The target is a recombinase family protein from Eubacteriales.

Target sequence: MEGQKREWIYCAIDAPEDSGNTLKDQRQQLMDYAEQMGFEIAGSASDTGRQPFWERSGFCEFIESAKNGRTDILLLASLHCIGHTAMQLAQFQAMAGSLGIEVYSPMTGAMQFCQ

The starting design is a 65-residue minibinder: NKRIKRLADRVFDLLVEMARLQMKIEKAEKAGKKKKAKKLMRKYQRKNRKYLRVKKKLQKARKAQ

Modelled complex:
Amino acid sequence: MEGQKREWIYCAIDAPEDSGNTLKDQRQQLMDYAEQMGFEIAGSASDTGRQPFWERSGFCEFIESAKNGRTDILLLASLHCIGHTAMQLAQFQAMAGSLGIEVYSPMTGAMQFCQ
Amino acid sequence: NKRIKRLADRVFDLLVEMARLQMKIEKAEKAGKKKKAKKLMRKYQRKNRKYLRVKKKLQKARKAQ
Repeated sequence: MEGQKREWIYCAIDAPEDSGNTLKDQRQQLMDYAEQMGFEIAGSASDTGRQPFWERSGFCEFIESAKNGRTDILLLASLHCIGHTAMQLAQFQAMAGSLGIEVYSPMTGAMQFCQ
Repeated sequence: NKRIKRLADRVFDLLVEMARLQMKIEKAEKAGKKKKAKKLMRKYQRKNRKYLRVKKKLQKARKAQ
């Protein structure tokens, strides 16, 4: 049966380390939201640093789950966790759409990308 | 499903290649190298056509399951 949506929680900061507990705060916010929405948590990962999203080990964990058809939703605090340029966000949108992934944040719910 | 995974891998790889090409195109344009940028844009366009074809195969394979 179509049951709960399966979601991957993704946390990220640009800094090389989480000295301000920003990843912890993101994770708690996302866990609370997933519980409120009734999502089944399929996995979680986090990254630090400024490399492109396709080079980040945590993001790649999510991608492997999505490639195997085990994830429906990516939950993140904001798209800044993915990238800061229109090009990076467009590439992410194309990838998510191709893999059938919906993107959510607590502030917006399901995100709609410009076509 | 092994076919769906292979197609998904291919889609992801093509998108990464396209992103890398787009970064090179931006660098060439900022440097005023119009000929290089145009050559890279042609390569990007070929990758994009391949991506769209593989993406359609992936979507059809996912619907057939």

The site is mostly helical. It combines the target's nonpolar F53, W54, F59, I63, M87, A94, M95 and L99 with polar residues such as E64, K67, N68, Q91 and S98, and the binder meets it with two helices. All structures and outcomes here come from computation, and no affinity has been measured. Each variant is built on the incumbent, the best design so far, and judged against it. Swaps always name binder residues.

K5E replaces a first-helix lysine that forms a salt bridge with the target's E64 and lies against K67 and N68. The variant's predicted binding falls far below the incumbent's. No reliable pose emerges, probably because an attraction to E64 becomes a repulsion.

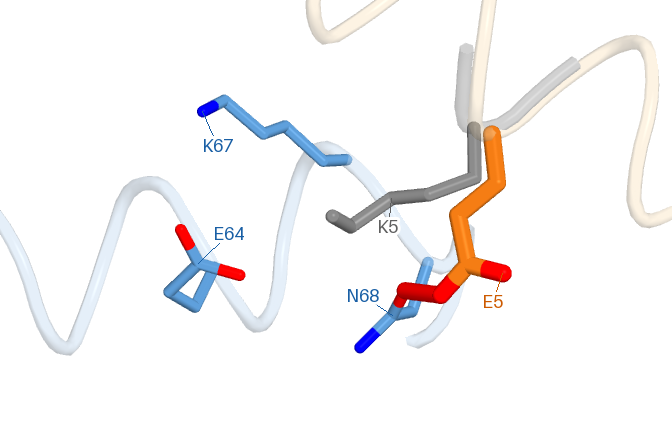
K5E near the target's E64, K67 and N68, with the old side chain gray, the new one orange and target residues blue. Here and below, any dashes link polar atoms that lie close in one sampled model; only those that persist from model to model count as bonds in the text.

A8E and F12H change an alanine resting on the target's K67 and a phenylalanine contacting I63, K67 and M95. Predicted affinity declines steeply. The model cannot place this binder with confidence. Both swaps put polar groups where nonpolar ones sat, and either could be responsible.

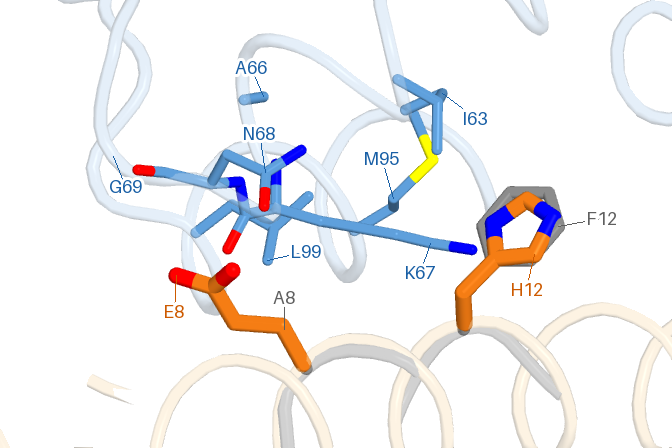
A8E and F12H laid onto the earlier design's pose, near the target's I63, K67 and M95.

V11A shortens a first-helix valine that only grazes the target's S98. In the model, it badly underperforms the incumbent. Its pose is uncertain, and so faint a contact does not explain the loss.

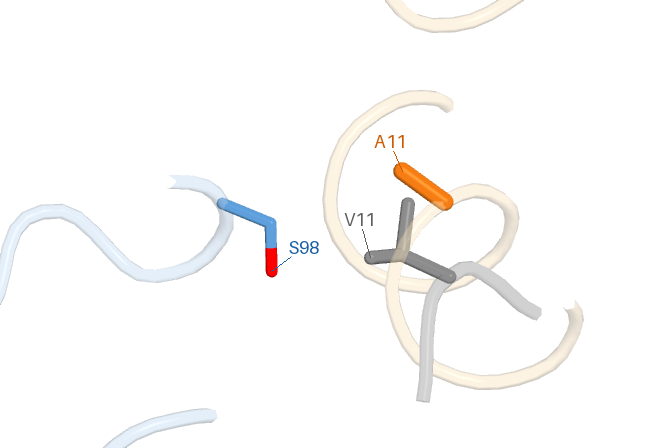
V11A beside the target's S98.

D9E and R62K both preserve charge. D9 pairs with the target's K67 while sitting near the like-charged E64, and R62, on the second helix, hydrogen-bonds to the backbone of L99. Swap in both and the binder is expected to end up much weaker. No dependable pose results. Side-chain geometry may matter beyond charge, though the two effects cannot be separated.

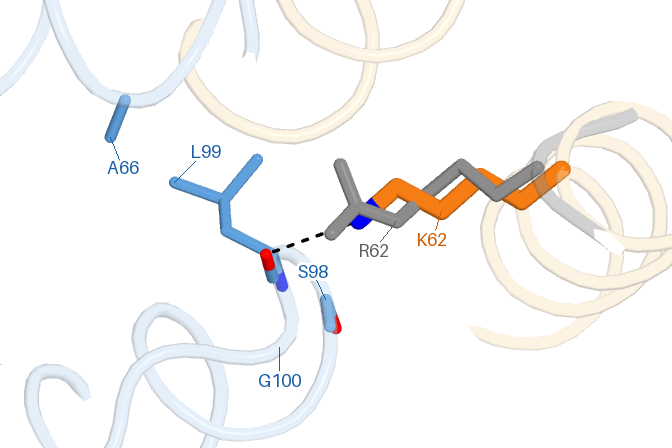
R62K near the target's A66, S98, L99 and G100.

R62M changes only the arginine bonded to the target's L99 backbone. On this prediction, it makes binding weaker. Methionine merely brushes S98 and L99, and its side chain cannot donate a hydrogen bond, which likely accounts for the drop.

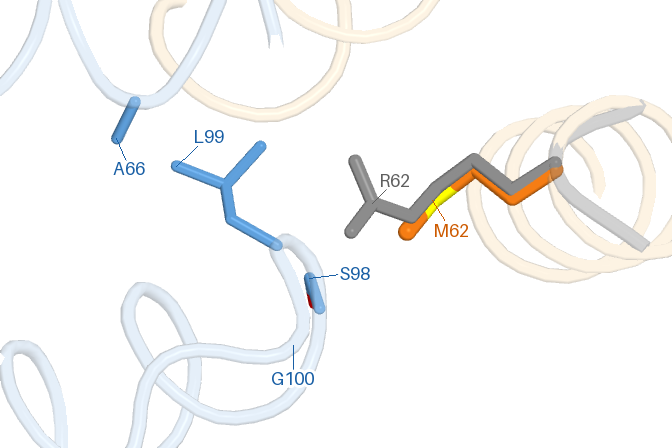
R62M near the target's A66, S98, L99 and G100.

Q22L replaces a first-helix glutamine lying against the target's M87. It is predicted to enhance affinity and becomes the incumbent. Leucine touches the same methionine, so the gain plausibly comes from giving a nonpolar residue a nonpolar partner.

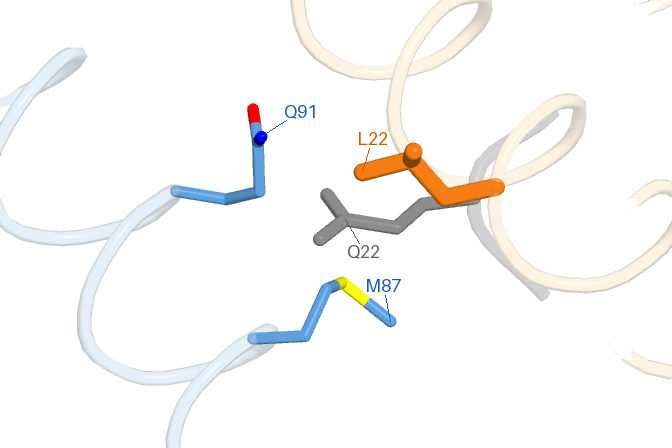
Q22L beside the target's M87 and Q91.

K5R and F12W alter the lysine paired with the target's E64 and the ring against I63, K67 and M95. Modelled binding outperforms the incumbent's, and both swaps carry forward. R5 keeps the salt bridge and hydrogen-bonds to N68, despite lying near the positive K67. W12 keeps the old contacts and also reaches F53, W54 and F59, while the binder's K55 settles against S98. Broader aromatic packing and the added hydrogen bond may each help, but neither swap is tested alone.

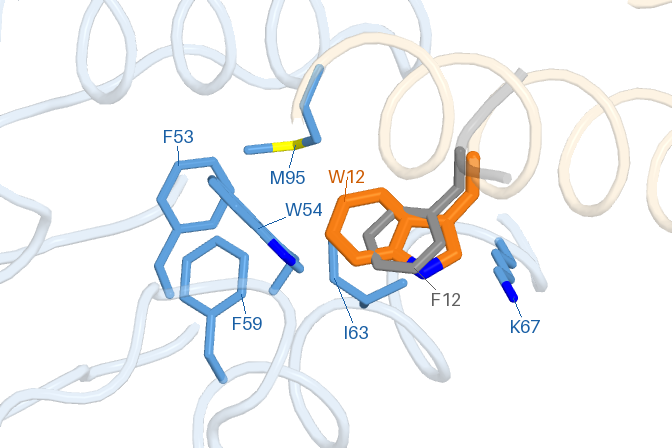
F12W among the target's F53, W54, F59, I63, K67 and M95.

R5Y replaces the arginine that engages the target's E64, K67 and N68. Predicted affinity shows no real departure from the incumbent, which stays. Tyrosine hydrogen-bonds to E64 and rests on K67 and N68, suggesting that a neutral donor can stand in for the positive charge.

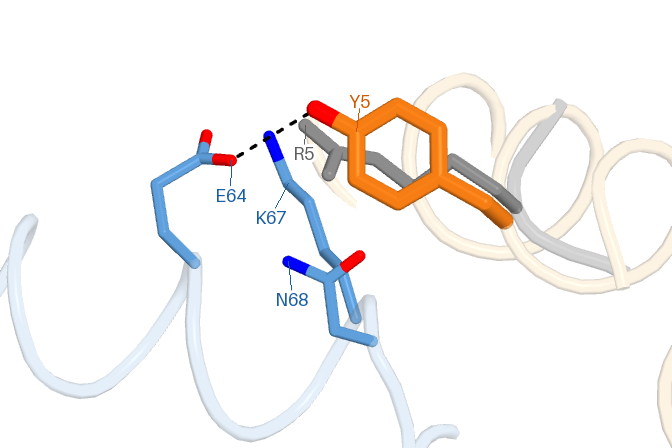
R5Y near the target's E64, K67 and N68.

A19G removes a methyl group nestled against the target's W54 and Q91. In the model it roughly matches the incumbent and is not adopted. Glycine hardly reaches W54, M87 or Q91, while the binder's M23 picks up P52. The methyl seems to add little, or the new contact offsets its loss.

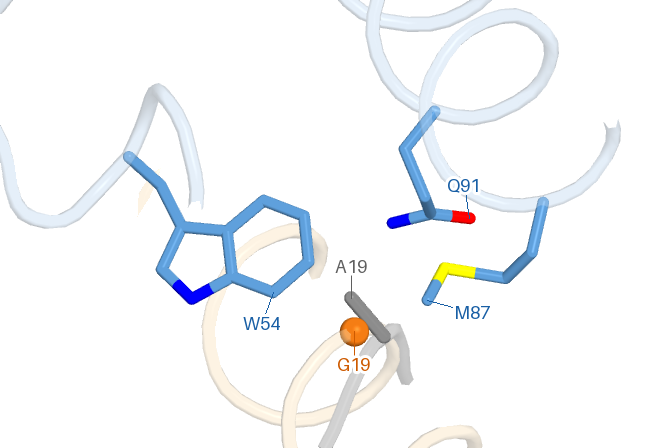
A19G near the target's W54, M87 and Q91.

L58Y enlarges a second-helix leucine that skims the target's S98 and L99. With it, the binder is expected to bind much like the incumbent, so leucine stays. Tyrosine leans on L99, but the binder's D9 loses its packing against K67, and the changes may cancel.

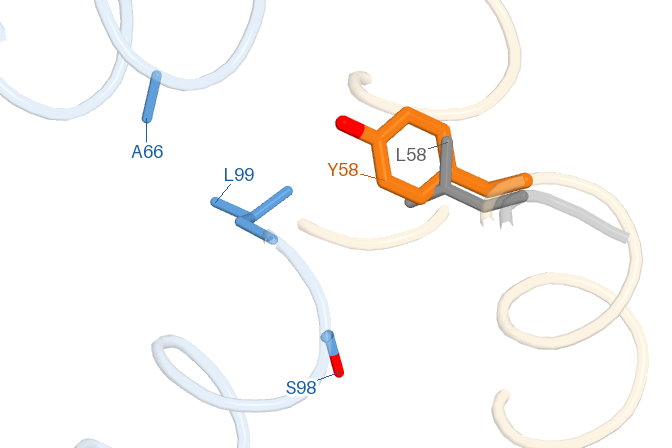
L58Y near the target's A66, S98 and L99.

R5I and L22F replace the arginine bonded to the target's E64 and N68 and the leucine on M87. On this prediction, they make binding far weaker. I5 only rests on N68, F22 still meets M87, and the binder's K55 leaves S98. Losing the polar bonds at position 5 is a likely cause, although the bulkier F22 may contribute.

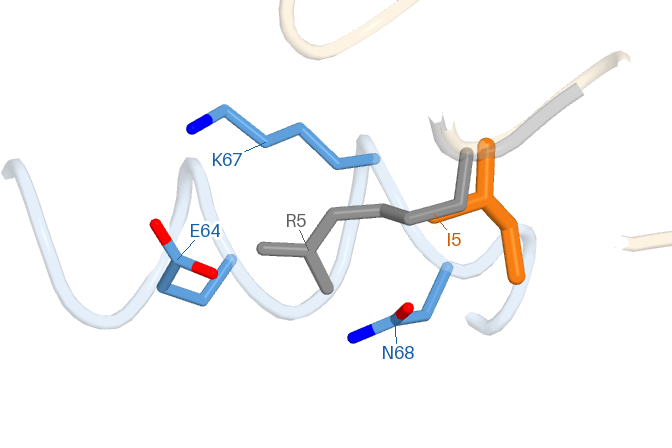
R5I near the target's E64, K67 and N68.

L15I reshapes a first-helix side chain lying on the target's A94 and M95. It is predicted to raise affinity and becomes the incumbent. I15 keeps both contacts, and its backbone now hydrogen-bonds to Q91. Branching nearer the backbone may seat the helix slightly differently and allow that bond.

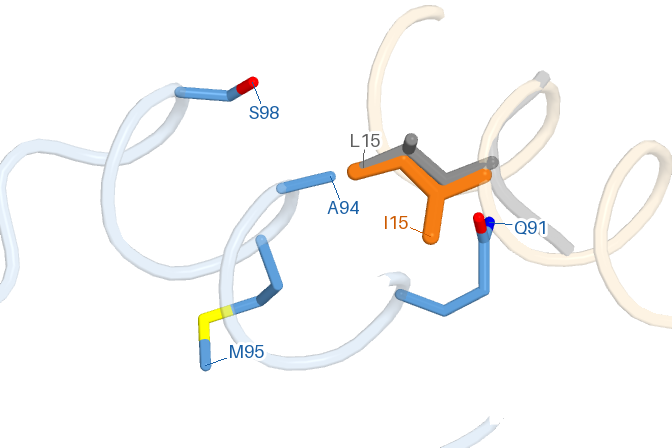
L15I among the target's Q91, A94, M95 and S98.

A19V and L22I change the alanine against the target's W54 and Q91 and the leucine on M87. The variant's predicted binding trails the incumbent's by a wide margin. V19 adds a contact with M87 and I22 retains one, but the binder's I15 loses both A94 and its bond to Q91. Added bulk or branching may displace the helix, with neither swap singled out.

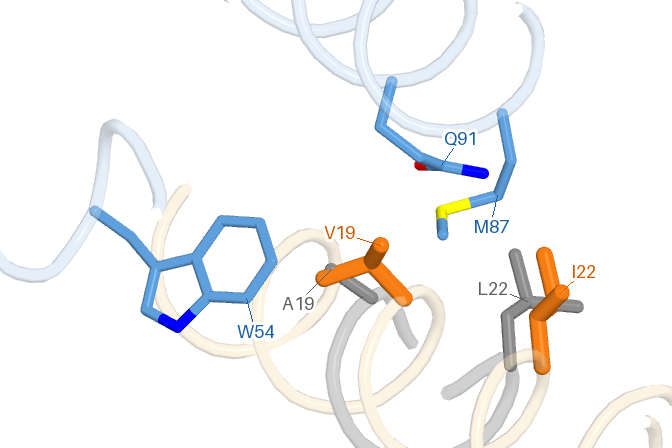
A19V and L22I near the target's W54, M87 and Q91.

R5E and R62P remove two arginines, one paired with the target's E64 and the other by now bonded to the backbones of A66 and L99. Computed affinity drops sharply. E5 touches only N68, P62 makes no lasting contact, and the binder's W12 loses K67. Both changes fit the earlier losses at these positions, and proline may also disturb the helix.

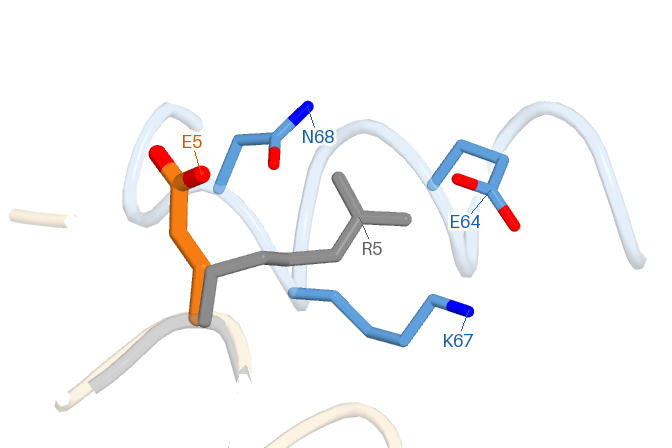
R5E near the target's E64, K67 and N68.

Y51M and K55Y lie on the second helix, where Y51 hydrogen-bonds to the target's S98 and the backbone of A94, and K55 rests on S98. The pair ranks far below the incumbent in predicted binding. The pose is unresolved, so the missing hydroxyl at 51 and crowding at 55 are both only possible causes.

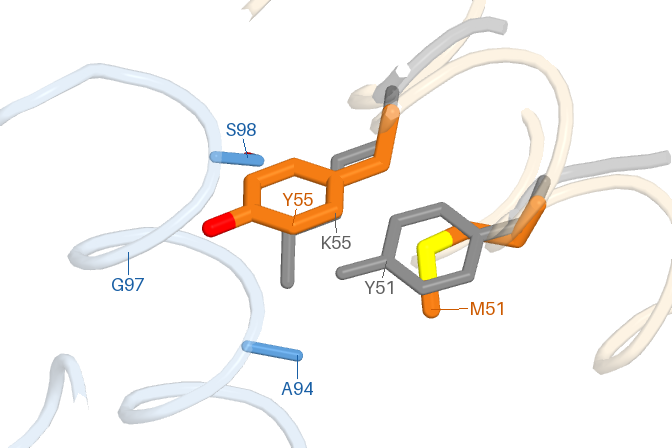
Y51M and K55Y near the target's A94, G97 and S98.

R5Y returns, now alongside I15, again replacing the arginine bonded to the target's E64 and N68. The binder is expected to end up about as strong as the incumbent, and R5 remains. Tyrosine again hydrogen-bonds to E64 and lies on K67 and N68, supporting the idea that a polar link to E64 is enough.

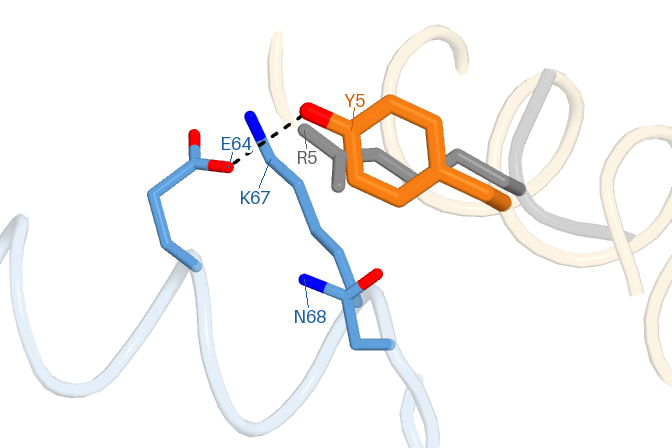
R5Y beside the target's E64, K67 and N68.

A19G is also repeated with I15 present, removing the methyl against the target's W54 and Q91. On this prediction, it makes little difference, and alanine stays. Glycine scarcely meets either residue, but the binder's L22 gains Q91 and M23 gains P52, so neighbours may compensate.

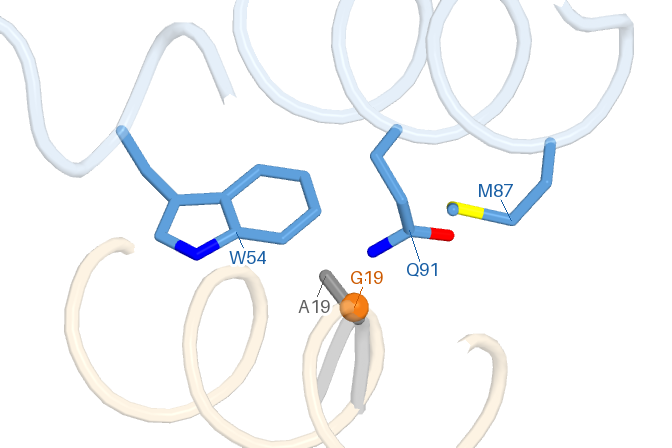
A19G beside the target's W54, M87 and Q91.

A8W puts a large ring in place of the alanine on the target's K67. It is predicted to reduce affinity greatly. W8 contacts I63, A66, K67 and L99 and hydrogen-bonds to the L99 backbone, yet the binder's R5 loses its bonds to E64 and N68. The ring seems to win its contacts by disturbing a more valuable arrangement.

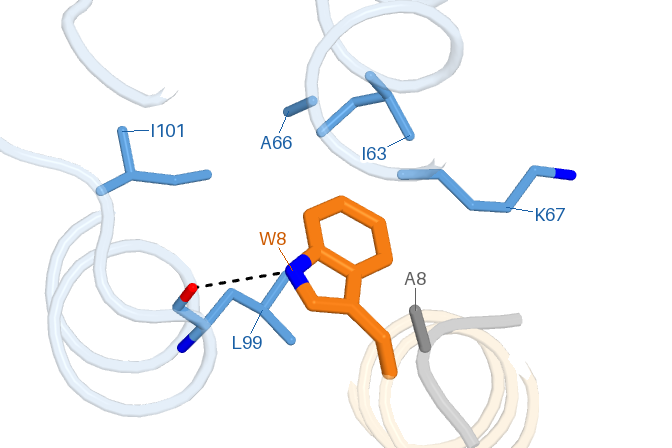
A8W among the target's I63, A66, K67, L99 and I101.

A8E, this time alone, replaces the same alanine against the target's K67. Its modelled binding is far poorer than the incumbent's. No trustworthy pose is found, even though glutamate could in principle pair with lysine. Together with A8W, this suggests that position 8 has little room.

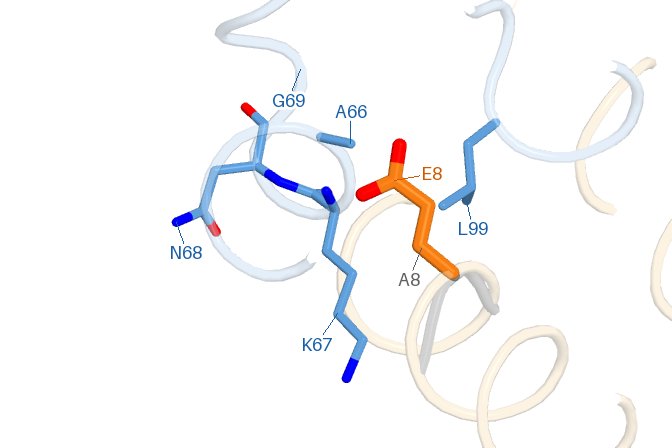
A8E laid onto the earlier design's pose, near the target's A66, K67, N68, G69 and L99.

The best design carries K5R, F12W, L15I and Q22L. It has a confidently modelled interface and is predicted to bind far better than the start.

Final sequence: NKRIRRLADRVWDLIVEMARLLMKIEKAEKAGKKKKAKKLMRKYQRKNRKYLRVKKKLQKARKAQ

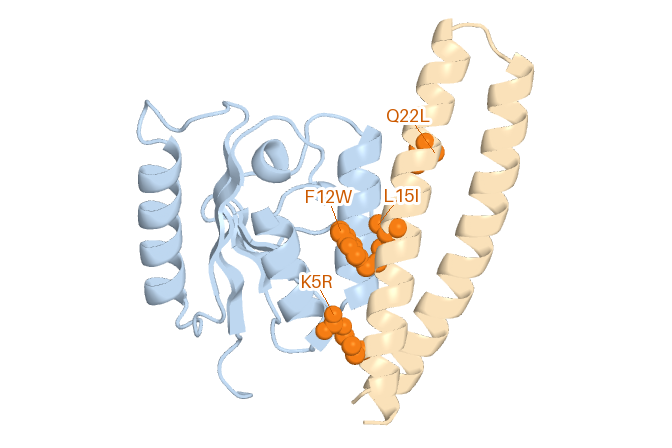
The final complex, with the target pale blue, the binder pale orange and side chains that differ from the start as orange spheres.

The predictions favor a first helix that covers the target's nonpolar surface. The best arrangement has a large aromatic at binder position 12 reaching F53, W54, F59, I63 and M95, isoleucine at 15 on A94 and M95, and leucine at 22 on M87, with the binder's V16 and M23 against W54. Positions 8 and 19 appear to suit small residues: alanine at 8, and alanine or glycine at 19.

Around that core, the predictions favor polar anchors. Binder position 5 needs a partner for the target's E64, with arginine and tyrosine about equal, and arginine at 62 bonds to the backbone of A66 and L99. The binder's D9 pairs with K67 and its Y51 bonds to A94 and S98, though neither is tested alone. Avoid glutamate at 5, larger residues at 8, methionine at 62 and trimming V11 to alanine. Extra contacts that cost existing polar bonds are also disfavored.